The target was a bacterial GRAM domain-containing protein.

Target sequence: MKHEMLPDEKVIDTWTILYETPKGGKYNGKLTVTSKRLLYDAKFDVSSKGLIEEALFIKWGSEDFVVIPKDRIKEVEVAKSFFSKKVVLTLDNGSKHTFNYGMLNIDPVANAIMKK

Starting minibinder: SREERIIRMAIKASAREILDFLKREGKEEYRDLIRQLEFLINTDDYEEVERRWVKAALRASDRVLAKFIQASSRLQEAQERMEAELAAAN

Predicted complex (target, then binder):
Amino acid sequence: MKHEMLPDEKVIDTWTILYETPKGGKYNGKLTVTSKRLLYDAKFDVSSKGLIEEALFIKWGSEDFVVIPKDRIKEVEVAKSFFSKKVVLTLDNGSKHTFNYGMLNIDPVANAIMKK
Amino acid sequence: SREERIIRMAIKASAREILDFLKREGKEEYRDLIRQLEFLINTDDYEEVERRWVKAALRASDRVLAKFIQASSRLQEAQERMEAELAAAN
């Protein structure tokens, strides 16, 4: 699925990464970070089957992906444990969205999210 | 060292699951990855277990990489459950 870019929006990078929803759902998919938004496509081979939350299919511009505008992000926290290197985003509505890179280096992901 | 042994065995068990998947797929492109996972499973060196996991994941295609990340998430959940049980017992 191709994402329609906003005016003056540039793609920064893309990662295969686990998305953990505010309600505890987990998806394997592709995170694309742009200058303005995070775009998460969960249609990639989902090996953790069984966690589909209705709120995760919020249709913002295109079907079956999550859109998080950067200007709605109030806090970016990096949390590192042995098995989970992750970034936790707190949005202006209080919801927490987590991108978990497993044992891999999360810093480039966090940096891209914070970049404007 | 006892904690390291437990962690190492858990990583090896997850690596075995991924290895079994790769062997069932049977693709020639998986040959190097299979070899890396077999080394990981058979080594007694804790540092090599973690290093080989990361190396294998970084060489994997997106579909296979997703399996490494999912496995790591499951390992974290298992560790958290074990720690919670120990805390409750004390």
């Amino acid at each position: 699925m191709k994402h329609e870019m906003l005016p003056d929006e540039k793609v920064i990078d893309t990662w295969t990464i686990l998305y953990e929803t505010p309600k505890g759902g987990k998806y394997n998919g592709k995170l694309t970070v742009t200058s303005k938004r995070l775009l998460y496509d969960a249609k990639f081979d989902v090996s953790s089957k069984g966690l589909i939350e209705e709120a995760l299919f919020i249709k913002w511009g295109s079907e079956d992906f999550v859109v998080i505008p950067k200007d709605r992000i109030k806090e970016v926290e990096v949390a590192k444990s042995f098995f989970s290197k992750k970034v936790v985003l707190t949005l202006d509505n209080g919801s927490k969205h987590t991108f978990n890179y497993g044992m891999l280096n999360i810093d480039p992901v966090a940096n891209a999210i914070m970049k404007k | 060292s006892r904690e390291e042994r437990i962690i190492r065995m858990a990583i090896k068990a997850s690596a075995r699951e991924i290895l079994d998947f790769l062997k069932r797929e049977g693709k020639e492109e998986y040959r190097d990855l299979i070899r890396q996972l077999e080394f990981l499973i058979n080594t007694d060196d804790y540092e090599e277990v973690e290093r080989r996991w990361v190396k294998a994941a970084l060489r994997a295609s997106d579909r296979v990489l997703a399996k490494f990340i999912q496995a790591s998430s499951r390992l974290q959940e298992a560790q958290e459950r074990m720690e919670a049980e120990l805390a409750a017992a004390n």

Every structure and binding outcome described here was predicted by computation, and none was measured.

## Variant 1: F21K, F39L, K67L

Binder Phe21 (helix 1) and Phe39 (helix 2) had no stable target contacts, while Lys67 (helix 4) grazed target Ser47. The substitutions were predicted to strengthen binding, and this variant became the running best. None of the new side chains held a steady contact, so the contacts left the gain unexplained.

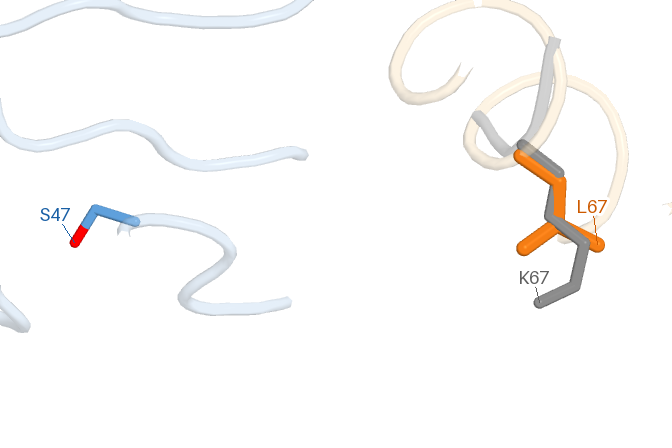
K67L beside target Ser47, with the old side chain gray, the new one orange and target residues blue. Dashes in these pictures mark polar contacts in a single prediction; the text follows the consensus of the predictions, so the two can differ.

## Variant 2: I69L, R81E

In binder helix 4, Ile69 packed against target Thr16 and Tyr101; Arg81 made no lasting contact. The modelled interface improved, and both substitutions were kept. Leu69 additionally reached target Ile17, while Glu81 stayed unengaged and binder Ser72 lost its packing on target Gly102. Leucine's shape may have suited this strand surface better, though its contribution was not isolated.

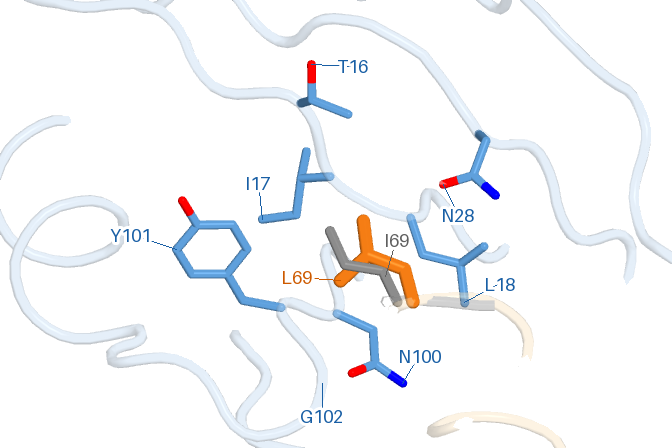
I69L among target Thr16, Ile17, Leu18 and Tyr101.

## Variant 3: A57K, S72G

Binder Ala57 (helix 3) rested on target Leu104, and Ser72 hydrogen-bonded to the backbone of target Phe83. This variant scored far below the running best and was dropped. No reliable binding arrangement emerged. A long, charged lysine probably fitted poorly against leucine, and glycine may have loosened helix 4.

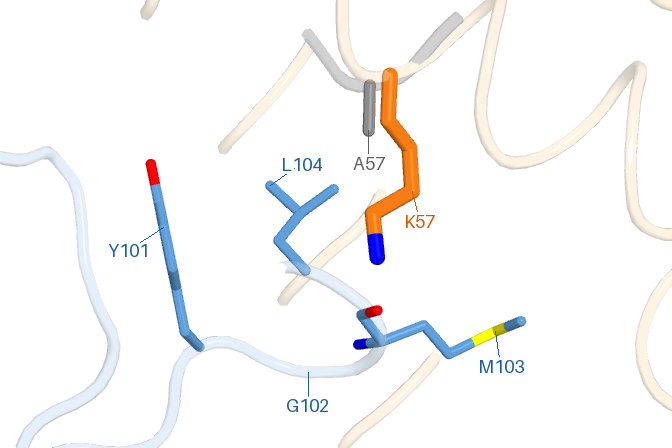
A57K near target Met103 and Leu104.

## Variant 4: E50K, A57M

In binder helix 3, Glu50 lay against target Phe82 and Met103, and Ala57 against Leu104. The pair was predicted to weaken binding and was discarded. Lys50 retained only Phe82. Met57 still met Leu104, but binder Val54 no longer did, and Ser72 lost its hydrogen bond. The longer methionine may have pushed the helix away.

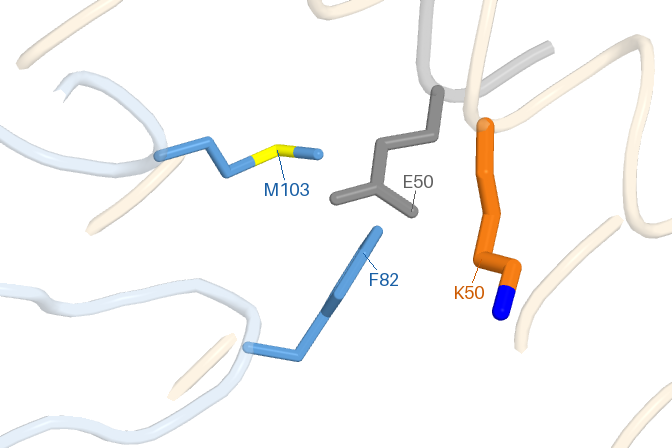
E50K beside target Phe82 and Met103.

## Variant 5: Y46F, E47D

Also in helix 3, binder Tyr46 packed on target Phe82, while Glu47 had no steady partner. The variant scored above the running best and replaced it. Phe46 kept the aromatic contact, and Asp47 remained free. Binder Leu40 gained target Phe83 and Glu50 formed a salt bridge with target Lys85, while binder Ile7 and Ile11 lost packing on the phenylalanine loop. Removing the hydroxyl may have helped that greasy loop settle differently, although E47D could have contributed.

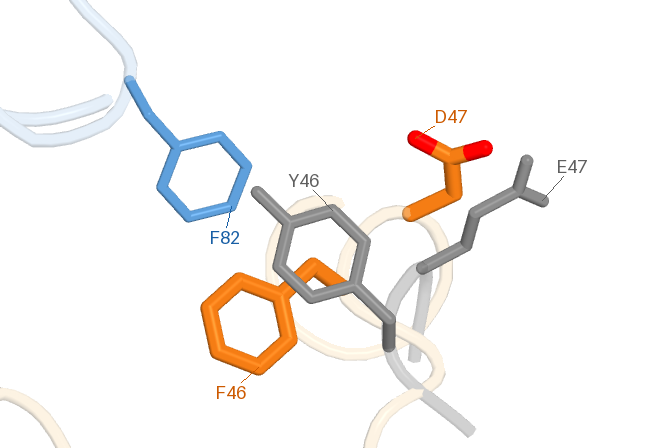
Y46F and E47D near target Phe82, with the old binder laid onto the new pose.

## Variant 6: I18M, A57H

Binder Ile18 (helix 1) brushed target Leu51, and Ala57 sat against target Leu104. The modelled interface deteriorated sharply, so neither substitution was retained. Met18 found no stable partner. His57 touched Leu104, but the binder shifted, losing Val54's packing there along with the Leu40 contact and Glu50 salt bridge. Crowding at position 57 was again plausible.

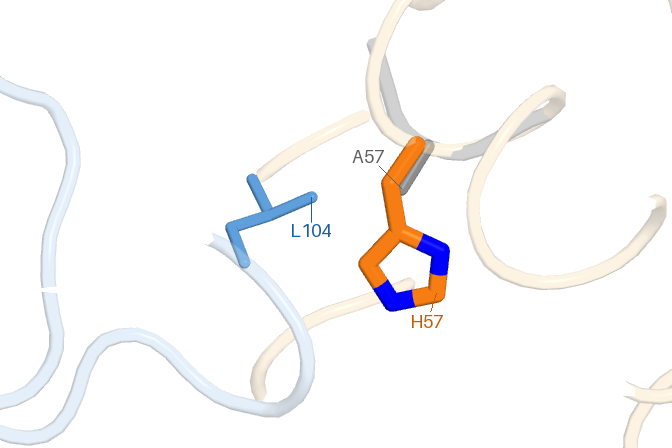
A57H next to target Leu104.

## Variant 7: I18V, E25I, L58F

In helix 1, binder Ile18 lightly touched target Leu51 and Glu25 was unengaged; Leu58 (helix 3) packed on target Leu104. Predicted binding weakened greatly, and the variant was set aside. Ile25 reached target Leu56 and Val18 had no steady contact. Phe58 only skimmed Leu104, which binder Val54 lost altogether. The rigid ring may have disrupted this aliphatic cluster.

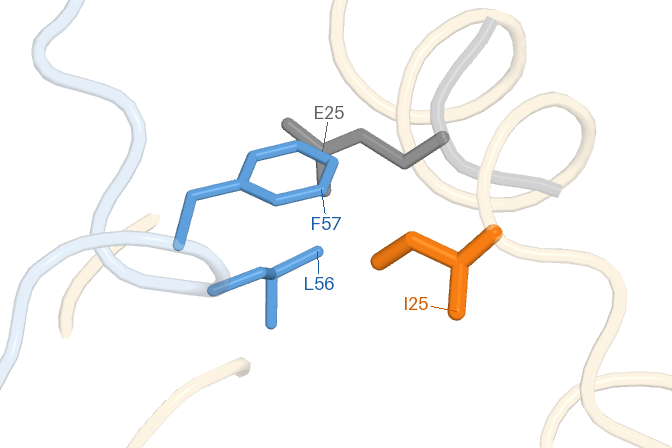
E25I near target Leu56 and Phe57, with the old binder superimposed on the new pose.

## Variant 8: R24P, D62Q

Binder Arg24 (helix 1) had no persistent contact. Asp62 (helix 4) hydrogen-bonded to target Thr16 and formed a salt bridge with target Lys30. Scoring far below the running best, this variant was abandoned. Its placement on the target was uncertain. Glutamine lacks the charge for the salt bridge and proline disrupts helices, so either could have been responsible.

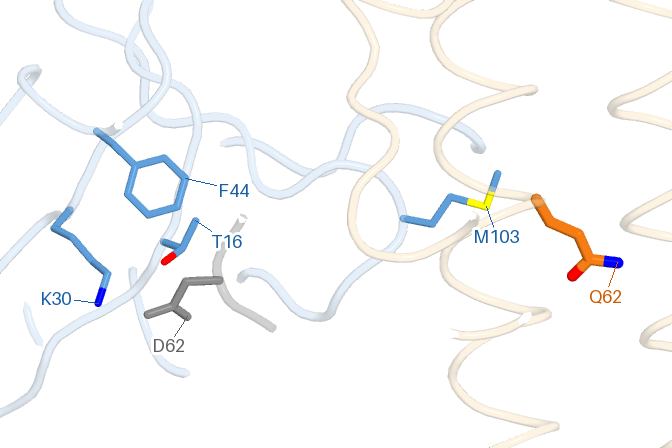
D62Q near target Thr16 and Lys30, with the variant laid onto the earlier design's pose.

## Variant 9: A57V, S73T

Binder Ala57 contacted target Leu104, and Ser73 (helix 4) hydrogen-bonded to target Lys26. These substitutions were predicted to weaken binding severely and were dropped. The prediction gave no dependable pose. Both added a branch close to the backbone, which may have crowded the interface or strained the helices.

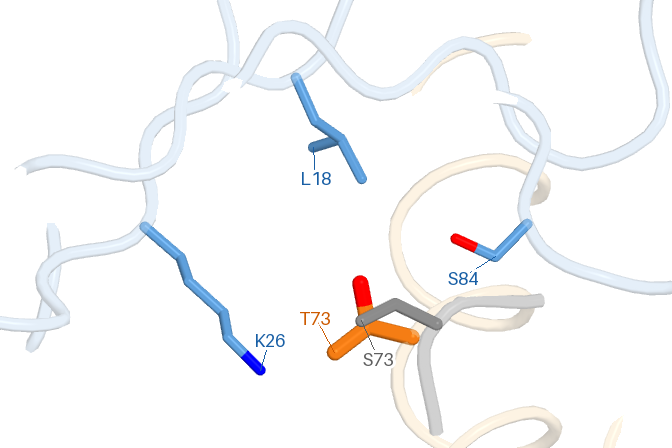
S73T near target Leu18, Lys26 and Ser84.

## Variant 10: R24G, L69E

Binder Arg24 had no steady partner, whereas Leu69 nestled among target Thr16, Ile17, Leu18 and Tyr101. The modelled interface deteriorated badly, leaving the running best in place. No convincing complex was obtained. Burying a carboxylate on this largely nonpolar patch was probably costly, and glycine may also have destabilized helix 1.

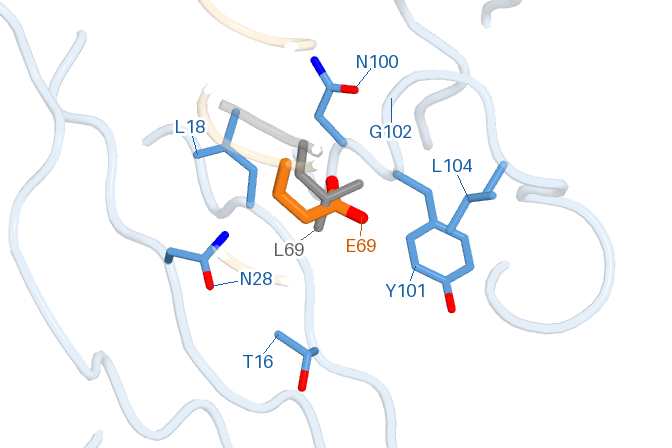
L69E among target Thr16, Leu18 and Tyr101.

## Variant 11: K21A, L65Y

Binder Lys21 by now packed on target Leu51, and Leu65 (helix 4) on target Thr16. The variant scored well below the running best, by a large margin, and was not kept. Ala21 merely grazed target Ala55. Tyr65 added target Leu104 and a hydrogen bond to Tyr101, but binder Asp62 lost its Thr16 hydrogen bond and Val54 lost Leu104. The tyrosine may have gained its contacts by displacing its neighbours.

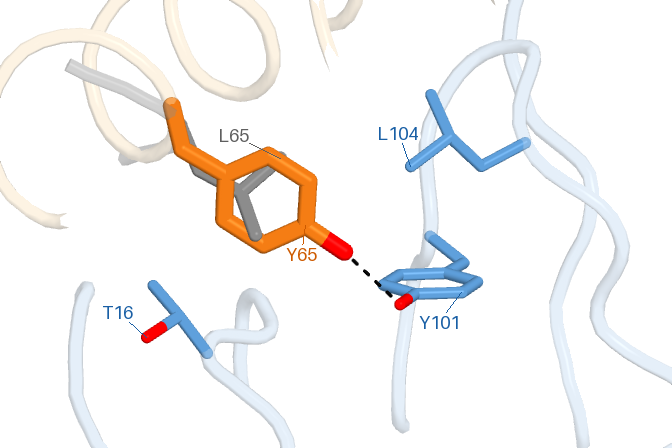
L65Y beside target Thr16, Tyr101 and Leu104.

## Variant 12: E50F, A66L

Binder Glu50 touched target Phe82 and paired with Lys85. Ala66 (helix 4) packed on target Asn28 and Phe44, its backbone hydrogen-bonding to Asn28. Predicted binding was essentially unchanged, and the running best stayed. Phe50 packed on target Phe82 and Met103, and Leu66 additionally reached Thr16 and Val46. This extra packing may have offset the lost salt bridge and backbone hydrogen bond.

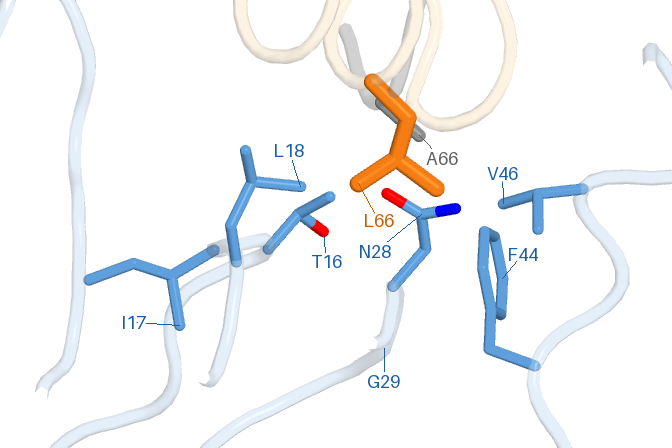
A66L among target Thr16, Asn28, Phe44 and Val46.

## Variant 13: E50V, A57L

Binder Glu50 engaged target Phe82 and Lys85, while Ala57 met Leu104. A large loss of binding was predicted, and the pair was discarded. Val50 kept Phe82 without the salt bridge. Leu57 kept Leu104, but binder Val54 lost it and Ser72's hydrogen bond disappeared. This echoed the methionine and histidine variants, suggesting little spare room at position 57.

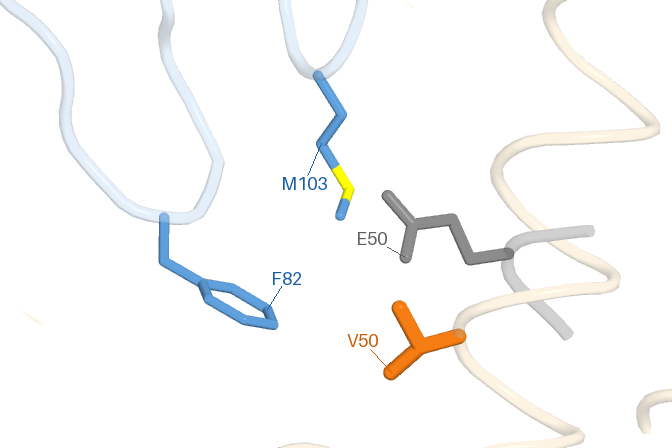
E50V near target Phe82 and Met103, with the old binder overlaid on the new pose.

## Variant 14: R63V, A66L, E77Q

Along binder helix 4, Arg63 had no stable contact, Ala66 met target Asn28 and Phe44, and Glu77 formed a salt bridge with target Lys26. The modelled interface deteriorated, and the variant was dropped. The binder shifted, with Val63 packing on target Val46, Ile52, Glu53 and Leu56, and Leu66 also reaching Leu56. Gln77 scarcely contacted Lys26, and Glu50's salt bridge vanished. The new packing apparently did not repay these losses.

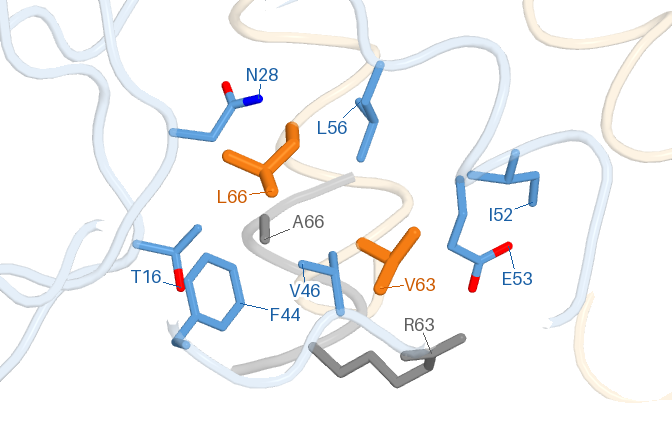
A66L and R63V near target Asn28, Phe44, Val46, Ile52 and Leu56.

## Variant 15: K21F, E25L, F46W

Binder Lys21 lay on target Leu51, Glu25 was free, and Phe46 packed on target Phe82. This combination scored below the running best and was not adopted. Phe21 met target Glu53, Leu56 and Phe57, and Leu25 also touched Phe57. Trp46 had no steady contact, and the Leu40 packing and Glu50 salt bridge were lost. Tryptophan may have been too large to sit beside Phe82.

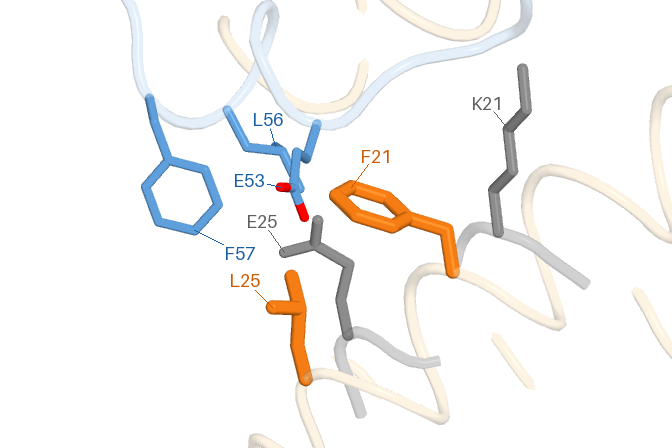
K21F and E25L near target Glu53, Leu56 and Phe57, with the old binder laid onto the new pose.

## Variant 16: L69Y, Q70I

Binder Leu69 covered target Thr16, Ile17, Leu18 and Tyr101; neighbouring Gln70 hydrogen-bonded to target Asn28 and touched Val46. The substitutions were predicted to weaken binding and were dropped. Tyr69 kept that packing and added a hydrogen bond to the Thr16 backbone, while Ile70 moved onto target Ile52. Asn28 lost its hydrogen bonds to binder positions 66 and 70, which may have outweighed the gain.

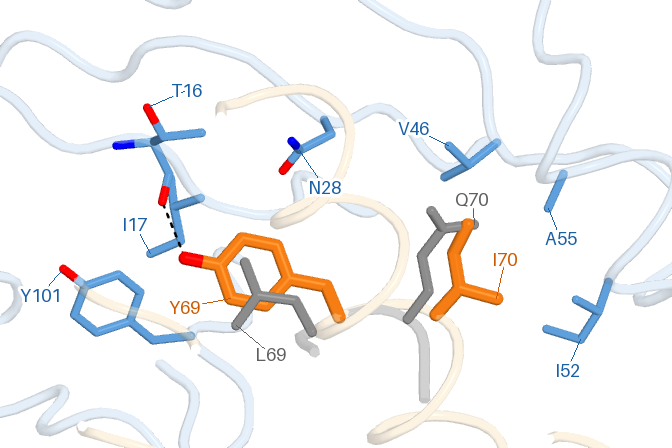
L69Y and Q70I near target Thr16, Asn28, Ile52 and Tyr101.

## Variant 17: L67V, S72A

Binder Leu67 had no steady contact, and Ser72 hydrogen-bonded to the backbone of target Phe83. The variant scored about level with the running best, which was retained. Val67 remained unengaged, and Ala72 lightly touched target Phe83, Gly102 and Met103. The serine's hydrogen bond therefore appeared dispensable.

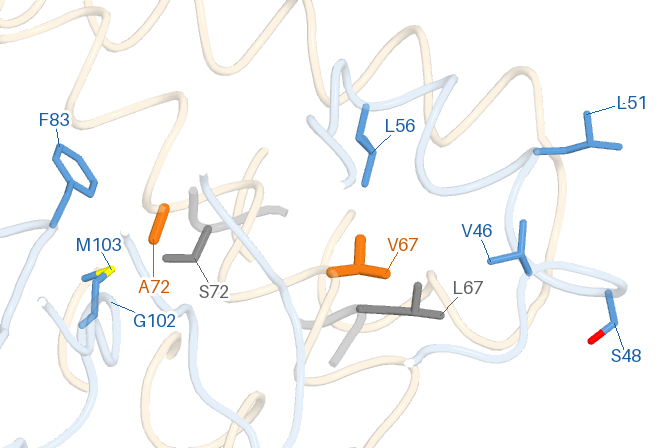
S72A and L67V near target Val46, Leu51, Phe83, Gly102 and Met103.

## What the predictions favored

Variant 5 was the best overall, scoring far above the starting design with a confidently modelled interface. It carried F21K, F39L, Y46F, E47D, K67L, I69L and R81E.

Final sequence: SREERIIRMAIKASAREILDKLKREGKEEYRDLIRQLELLINTDDFDEVERRWVKAALRASDRVLALFLQASSRLQEAQEEMEAELAAAN

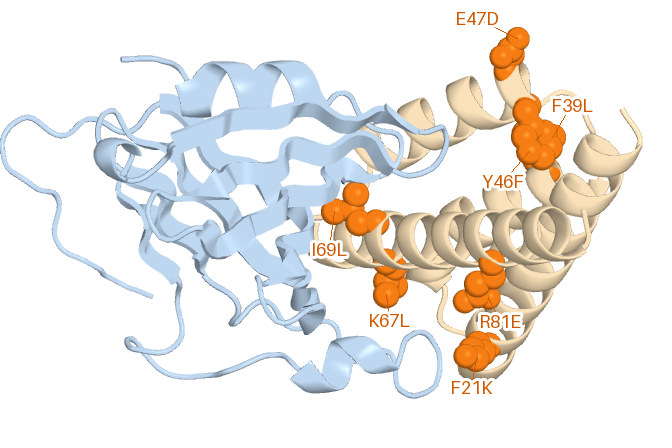
The final complex, with the target pale blue, the binder pale orange and side chains differing from the start as orange spheres.

The predictions favored nonpolar packing on the target's loops: binder Phe46 against Phe82; Ile11, Leu40 and Leu75 against Phe83; and Trp53, Val54, Ala57 and Leu58 across Met103 and Leu104. On the target's strands, they favored leucines at binder positions 65 and 69, surrounded by polar partners. Binder Asp62 paired with target Thr16 and Lys30, Gln70 with Asn28, Ser73 and Glu77 with Lys26, and Gln76 with Ser81 and the Phe83 backbone.

Binder position 57 appeared to need a small side chain, since every enlargement scored lower, though each came with another substitution. Other changes to avoid, with the same caveat, were charge at 69, aromatics at 58, 65 or 69, tryptophan at 46, and neutralizing 62 or 77. Alanine at 72 was tolerated, as was phenylalanine at 50 together with leucine at 66. Extra hydrophobic contacts around target Ile52, Leu56 and Phe57 never came with stronger predicted binding, so the predictions favored preserving the existing fit over reaching for that surface.